# A nanobody against a Cupriavidus PIN domain nuclease

The target is the PIN domain nuclease of a Cupriavidus toxin-antitoxin system: MKLLLDTHIALWAAKGSANLPSAAAALIGDASNEIYVSVISLWEIGVKASNGKLDVTATQASTVFDICGYRTLDINRFHIRTLDGLAMCPGHKDPFDRMLVAQALTEGMTLVTADAKMTAYRPTTRVV

The starting nanobody, numbered sequentially along its chain: EVQLVESGGGLVQAGGSLRLSCVASGITFSLGPMAWYRQPPGNERDWVATIYRERTGNADSVKGRFTVSRDNAKNTLYLQMNSLEPEDTATYYCWDFLDGIWGQGTLVTVSS

Here is the predicted structure of the unmutated complex.
């Protein structure tokens, strides 16, 4: 499968954090799966780092994702077109998460997330 | 709680070699990615090399000349630097991704 990791999953996986759910670890560790991290997640990391919410920069995270063997997913205008048609999830308005869903839908990927609110976008999302 | 201390810097002639060490306090040292960065005088910090488990990656500018390695029993990260060039002159920093911490840095000066 082609798996797109949300920002928290990607950081937890790359850190070797105990916070990574075992279901996500199993998916990411399966050699038959292709693991992607979006430039949207790198942007979110950069925003949070500039606000003091994260201890790592987007560039630092990107070098680690590359070493982990995660592929980088760029943004393009077809992802934006998909976003225009994406239904609003009640109680979930995070622009980063909405763009990740749009990218996963456009590219035929499964978005791996720990956010239970993302069940609204199944089967595109896999809530772990 | 994790502290990183770099050592092994100094003055070396072009074409020479140095080995940098970074000693970590903490058992969790072996769990996450670690890296070397460098800051040339008057410039920003640049990525040099990263190690995570059995995988390594190097910046193109040092590929084939620098080798990152680790000794988990000693909680130590190494950077073997060969065929040194004057443009390798910088303060070299150790970085731990798990805790997001930096070492103090060790100065490497490569003379022509």

Every structure and change in binding here is a computed prediction, not a measurement.

## CDR3 and its neighbouring loops

Round 1. If you try D99E in the binder's CDR3, what do you anticipate for binding?

Result: A predicted decline. Asp99 only grazes target Asp55, and the longer glutamate keeps its charge. Yet the variant cannot be placed reliably on the target, which so faint a contact does not explain.

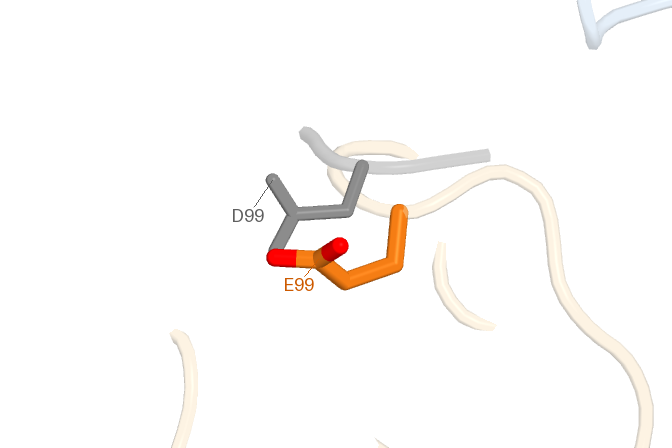
D99E, with no target residue near enough to draw; close-ups show old side chains in gray, new in orange and target residues in blue. Each close-up shows one of several predicted models, with close polar atoms joined by dashes; the description keeps to bonds found in a majority of the models.

Round 2. How should a binder with P33V, T50V, R55I and L98F rank against the incumbent, the best design so far?

Result: Far below it in predicted binding. Originally, Pro33 in CDR1 meets target Ala14, Lys15 and Val64, Thr50 in CDR2 meets target Ile67, and Leu98 meets target Lys15. Isoleucine cannot replace Arg55's hydrogen bonds to the target backbone at Ile67 and Cys68, but any of these swaps could be responsible.

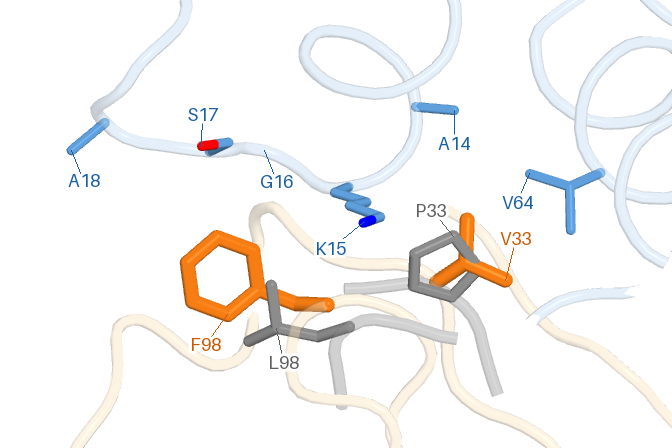
P33V and L98F, with target Ala14 through Ala18 and Val64.

Round 3. Could G57L, in CDR2, weaken the interaction?

Result: Unlikely; it is expected to stay similar. Gly57 hardly reaches target Ile67, while leucine rests against both Asp66 and Ile67. Binder Tyr52 also gains target Ile67, but Pro33 loses target Ala14, perhaps an even trade. The swap is not kept.

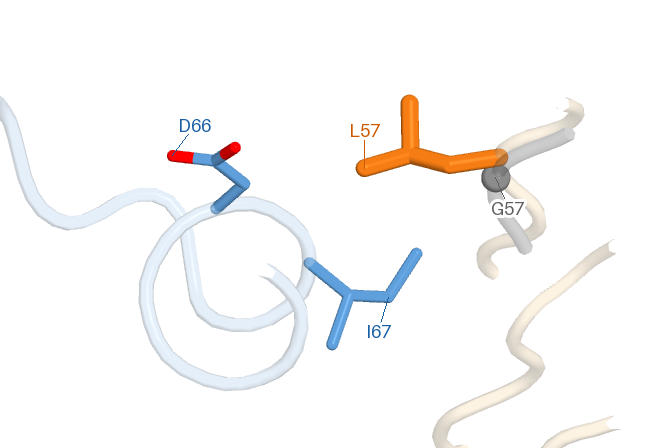
G57L, with target Asp66 and Ile67.

Round 4. Is the nanobody a worse binder after D99S?

Result: Yes, it is predicted to bind worse. Removing a negative charge near target Asp55 might seem helpful, but serine leaves the binding position uncertain. Simple charge repulsion seems a poor guide here.

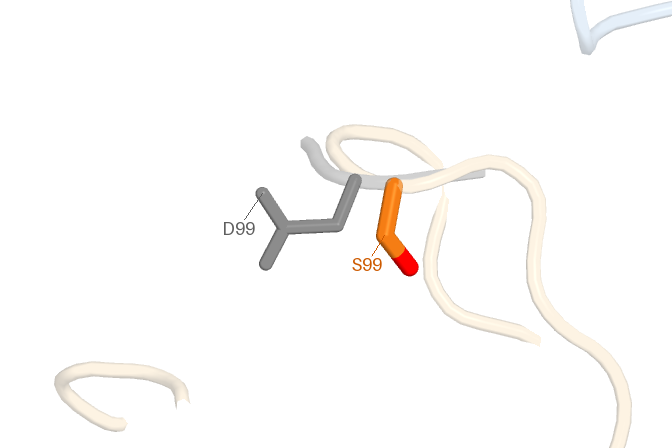
D99S, with no target residue close enough to show.

Round 5. Weaker or stronger: the binder with G57S, W95L, L98I and G100D?

Result: Much weaker, as modelled. Leucine shrinks Trp95, whose broad ring covers target Val56, Gln60 and Val64, and Asp100 puts an acid near target Asp55. Both are plausible costs, inseparable from the swaps at 57 and 98, beside target Ile67 and Lys15.

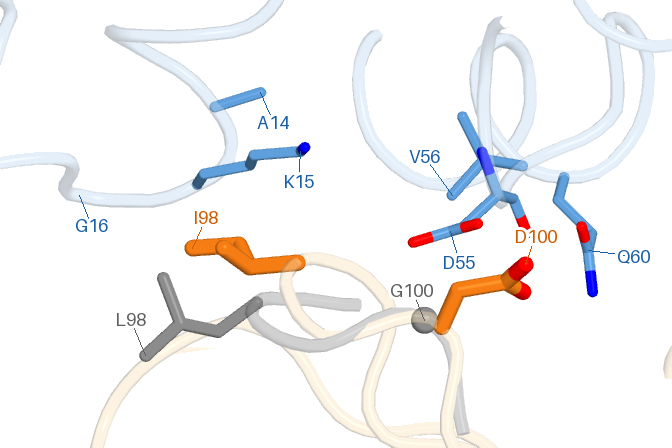
L98I and G100D laid onto the earlier pose, with target residues including Lys15, Asp55 and Val56.

## CDR2 and the end of the target helix

Round 6. Do L31S, R55S, T56I and G57R together weaken the interaction?

Result: Yes, the computed interaction weakens. Leu31 only skims target Lys15 and Gly16, as Thr56 and Gly57 skim target Ile67. Serine is probably too short to keep Arg55's bonds to the target backbone, though no dependable complex confirms this.

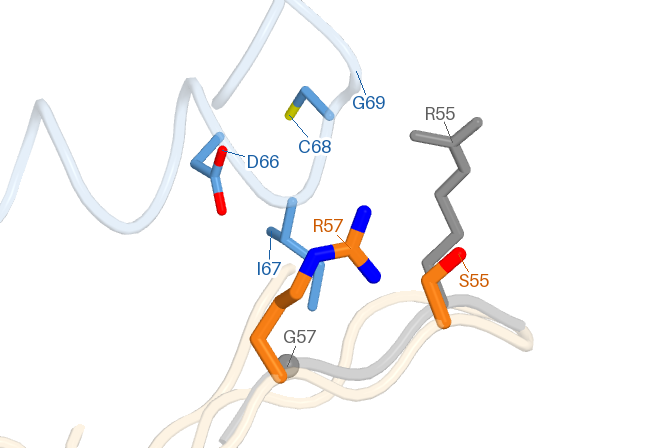
R55S and G57R, with target Asp66 through Gly69.

Round 7. What would you anticipate from Y52W?

Result: Essentially no predicted change. Tyr52 lies against target Cys68, and the larger tryptophan reaches Ile67 too. Either ring appears to suit this nonpolar patch, and the incumbent stays.

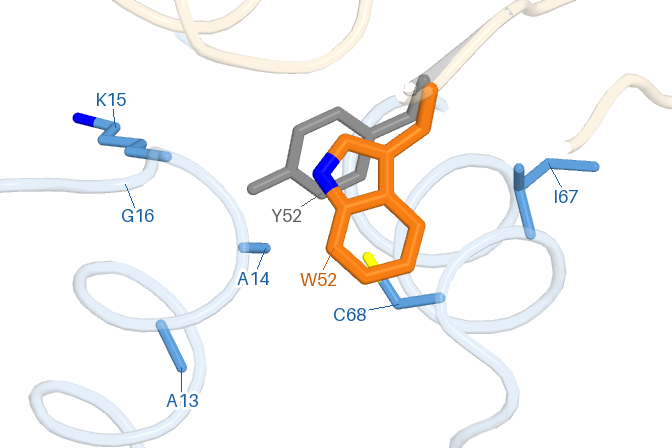
Y52W, with target Ala13 through Gly16, Ile67 and Cys68.

## The centre and rim of CDR3

Round 8. Where should T50N with F97Y rank against the incumbent?

Result: Far below it, by prediction. Phe97 sits among target Ala14, Lys15, Val56 and Val64, and Thr50 against target Ile67. Both swaps add polarity at largely nonpolar contacts, where it may go unpaired. Their separate effects are unknown.

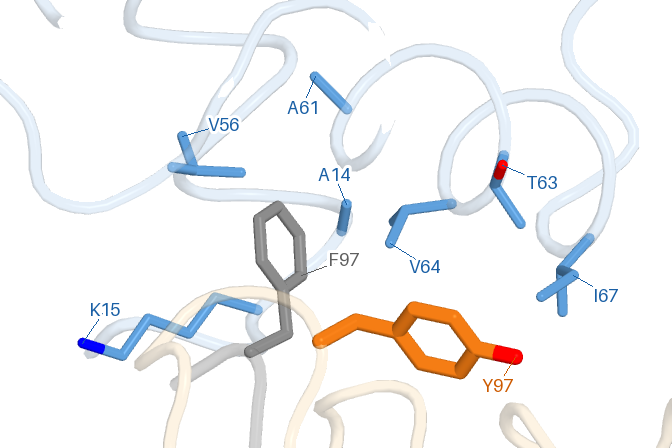
F97Y, with target residues including Ala14, Lys15, Val56 and Val64.

Round 9. Could D99T weaken the interaction?

Result: Yes, the predicted loss is large. Branched threonine joins glutamate and serine in faring worse than Asp99. Aspartate may help shape the starting loop, since its glancing contact with target Asp55 explains little.

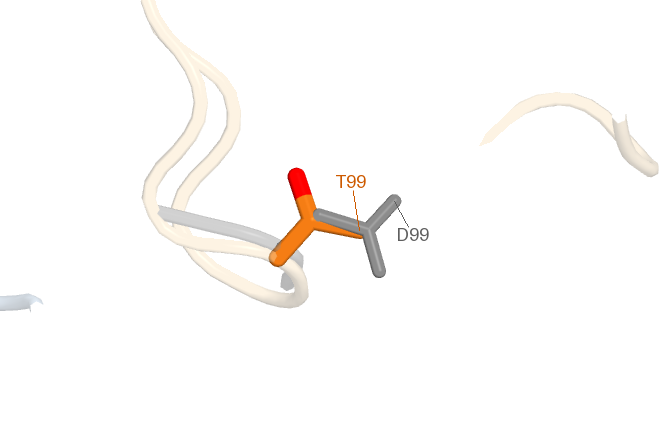
D99T, with no target residue within drawing range.

Round 10. Does the nanobody bind worse than the incumbent after G57S, F97H, L98E and G100L?

Result: Yes, far worse in the prediction. Histidine makes Phe97's nonpolar contact more polar, glutamate replaces the leucine against target Lys15, and glycines near target Ile67 and Asp55 gain side chains. The variant has no reliable placement, and no single cause can be assigned.

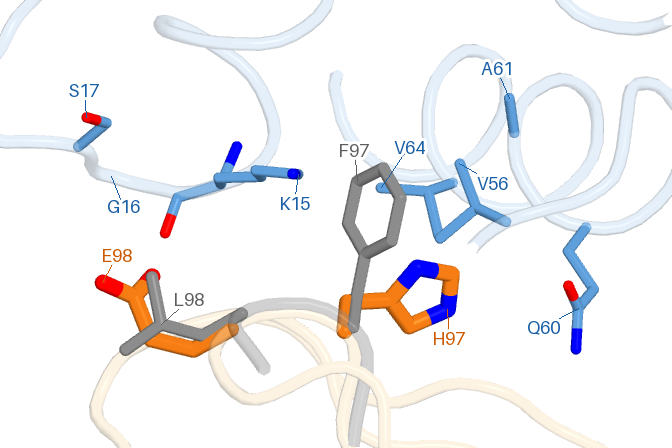
F97H and L98E laid onto the earlier pose, with target residues including Lys15, Val56 and Val64.

Round 11. Weaker or stronger: the binder with G57L and G100S?

Result: Stronger, as predicted by the model, and this becomes the incumbent. Leu57 again meets target Asp66 and Ile67, while Ser100 settles against target Asp55, which glycine only brushed. Since G57L alone makes no difference, the small polar serine appears to tip the balance, at least alongside Leu57.

Other contacts shift too. Binder Pro33 and Tyr52 gain target Ile67, while Pro33 loses target Ala14, Trp95 loses target Val56, and Arg55 loses its hydrogen bond to target Cys68.

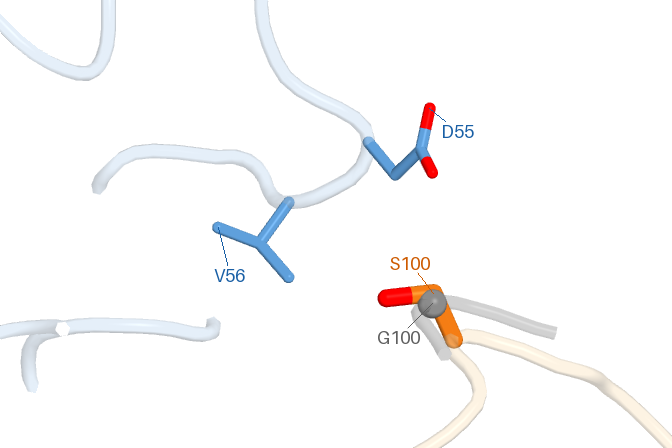
G100S, with target Asp55 and Val56.

Round 12. Do T56P and F97V weaken the interaction?

Result: Yes, the modelled interaction weakens sharply. Valine probably cannot span the space Phe97 fills between target Ala14, Lys15, Val56 and Val64. Thr56 scarcely meets target Ile67, but proline there could also distort CDR2.

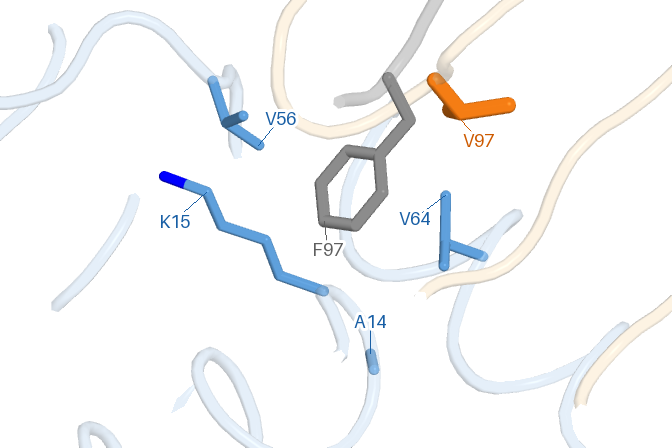
F97V, with target Ala14, Lys15, Val56 and Val64.

## CDR1 and the contacts around target Ile67

Round 13. If you try P33I, what outcome do you anticipate?

Result: A predicted improvement, and the swap is carried forward. Isoleucine touches target Val64 and Ile67 just as proline does, so it may fit them more snugly or let the backbone adjust. Elsewhere, Ser100 gains a hydrogen bond to the backbone of target Asp55, and Tyr52 loses target Cys68.

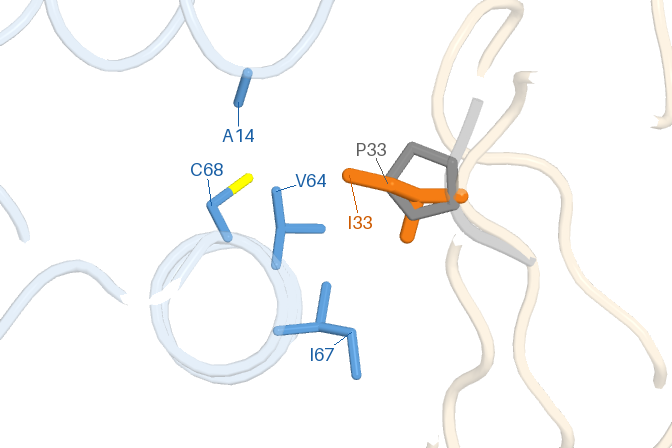
P33I, with target Ala14, Val64, Ile67 and Cys68.

Round 14. How should R55D with L98D rank against the incumbent?

Result: Below it in computed binding. Binder Arg55 lies against target Ile67 and Cys68 and bonds to the Ile67 backbone. Aspartate, shorter and unable to donate that bond, only grazes Ile67. Position 98 stays marginal to target Lys15, and Ser100 loses its backbone bond. The lost bonds plausibly contribute.

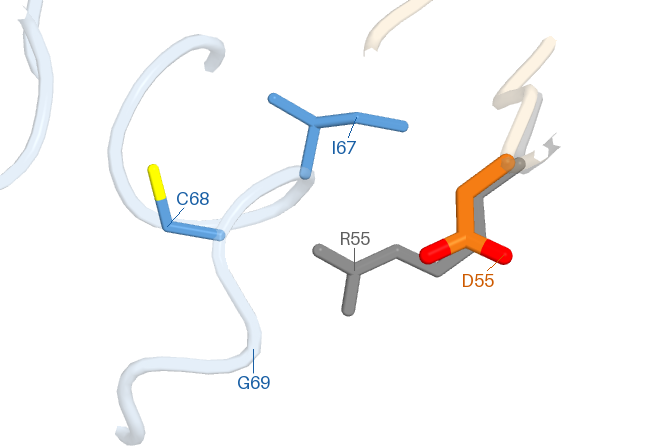
R55D, with target Ile67, Cys68 and Gly69.

Round 15. Could I33V, T50N, F97R and S100D weaken the interaction?

Result: Yes, a steep drop is predicted. Arginine brings charge to Phe97's mostly nonpolar site, and aspartate replaces the serine bonded to target Asp55. The swaps at 33 and 50 both alter neighbours of target Ile67. Without a trustworthy complex, all remain suspects.

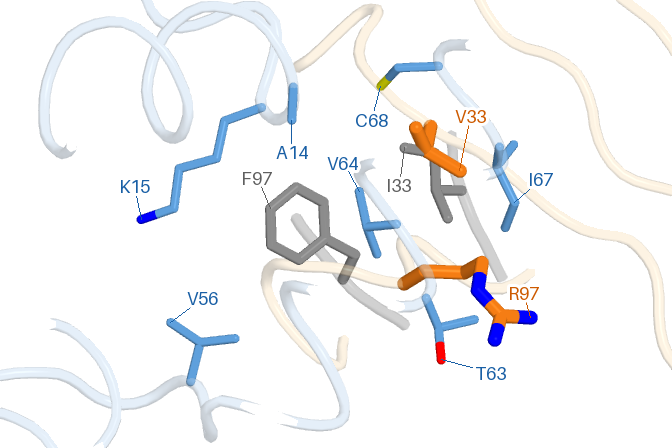
I33V and F97R, with target residues including Lys15, Val56, Val64 and Ile67.

Round 16. Is the nanobody a worse binder after I33V, E54D, L98A and D99E?

Result: No, it is expected to bind about the same, so the incumbent stays. Val33 keeps target Val64 and Ile67, position 54 makes no lasting contact either way, and Ala98 skims target Lys15 as leucine does. Glu99 loses the faint touch on target Asp55. Tyr52 regains target Cys68, perhaps offsetting the loss of Ser100's hydrogen bond.

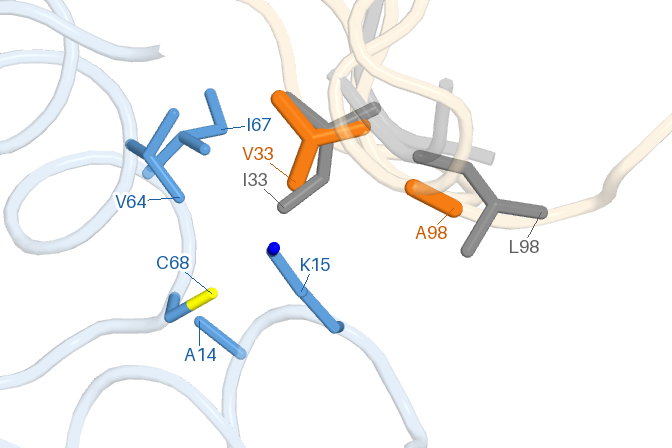
I33V and L98A, with target Ala14, Lys15, Val64, Ile67 and Cys68.

Round 17. Weaker or stronger: the binder with F29I, Y52W, L98S and D99E?

Result: Stronger in the prediction, and all four swaps are kept. Trp52 adds target Cys68 to tyrosine's contact with Ile67, and Arg55 recovers its bond to the Cys68 backbone, though Ser100 loses its bond to target Asp55. Position 29 still makes no steady contact, position 98 still just brushes target Lys15, and Glu99 loses touch with target Asp55. The CDR2 gains are suggestive, but Y52W alone is neutral in the starting design, so no one swap earns the credit.

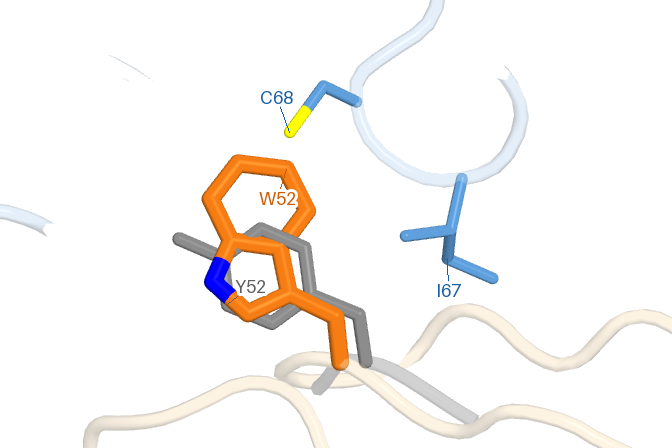
Y52W, with target Ile67 and Cys68.

## The whole interface

The best design carries F29I, P33I, Y52W, G57L, L98S, D99E and G100S. Its interface is confidently modelled, and it is predicted to bind far better than the start.

Its sequence: EVQLVESGGGLVQAGGSLRLSCVASGITISLGIMAWYRQPPGNERDWVATIWRERTLNADSVKGRFTVSRDNAKNTLYLQMNSLEPEDTATYYCWDFSESIWGQGTLVTVSS

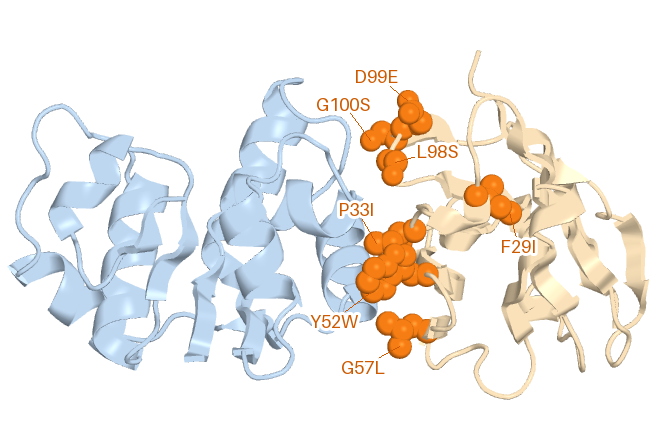
The final complex, with the target pale blue, the binder pale orange and side chains that differ from the start as orange spheres.

What does this target want? The predictions favor nonpolar cover for its helix from Gln60 to Cys68. Binder Trp95 and Phe97 lay large rings over target Val56 and Val64, with Phe97 also reaching Ala14 and Lys15. Framework Tyr37 and Trp47, never varied, meet target Gln60 and Thr63.

Around target Ile67, the favored binder has a branched hydrophobic residue at 33, threonine at 50, an aromatic ring at 52, leucine at 57, and arginine at 55 to bond with the target backbone. Beside target Asp55, serine at 100 is favored over glycine.

The predictions argue against shrinking Trp95 or Phe97, adding polarity at 50 or 97, replacing Arg55, or placing an acid at 100, although all these warnings come from combined swaps. Binder positions 98 and 99 call for attention to context: both accept changes in later combinations, yet every lone swap tried at Asp99 lowers the starting design's predicted binding.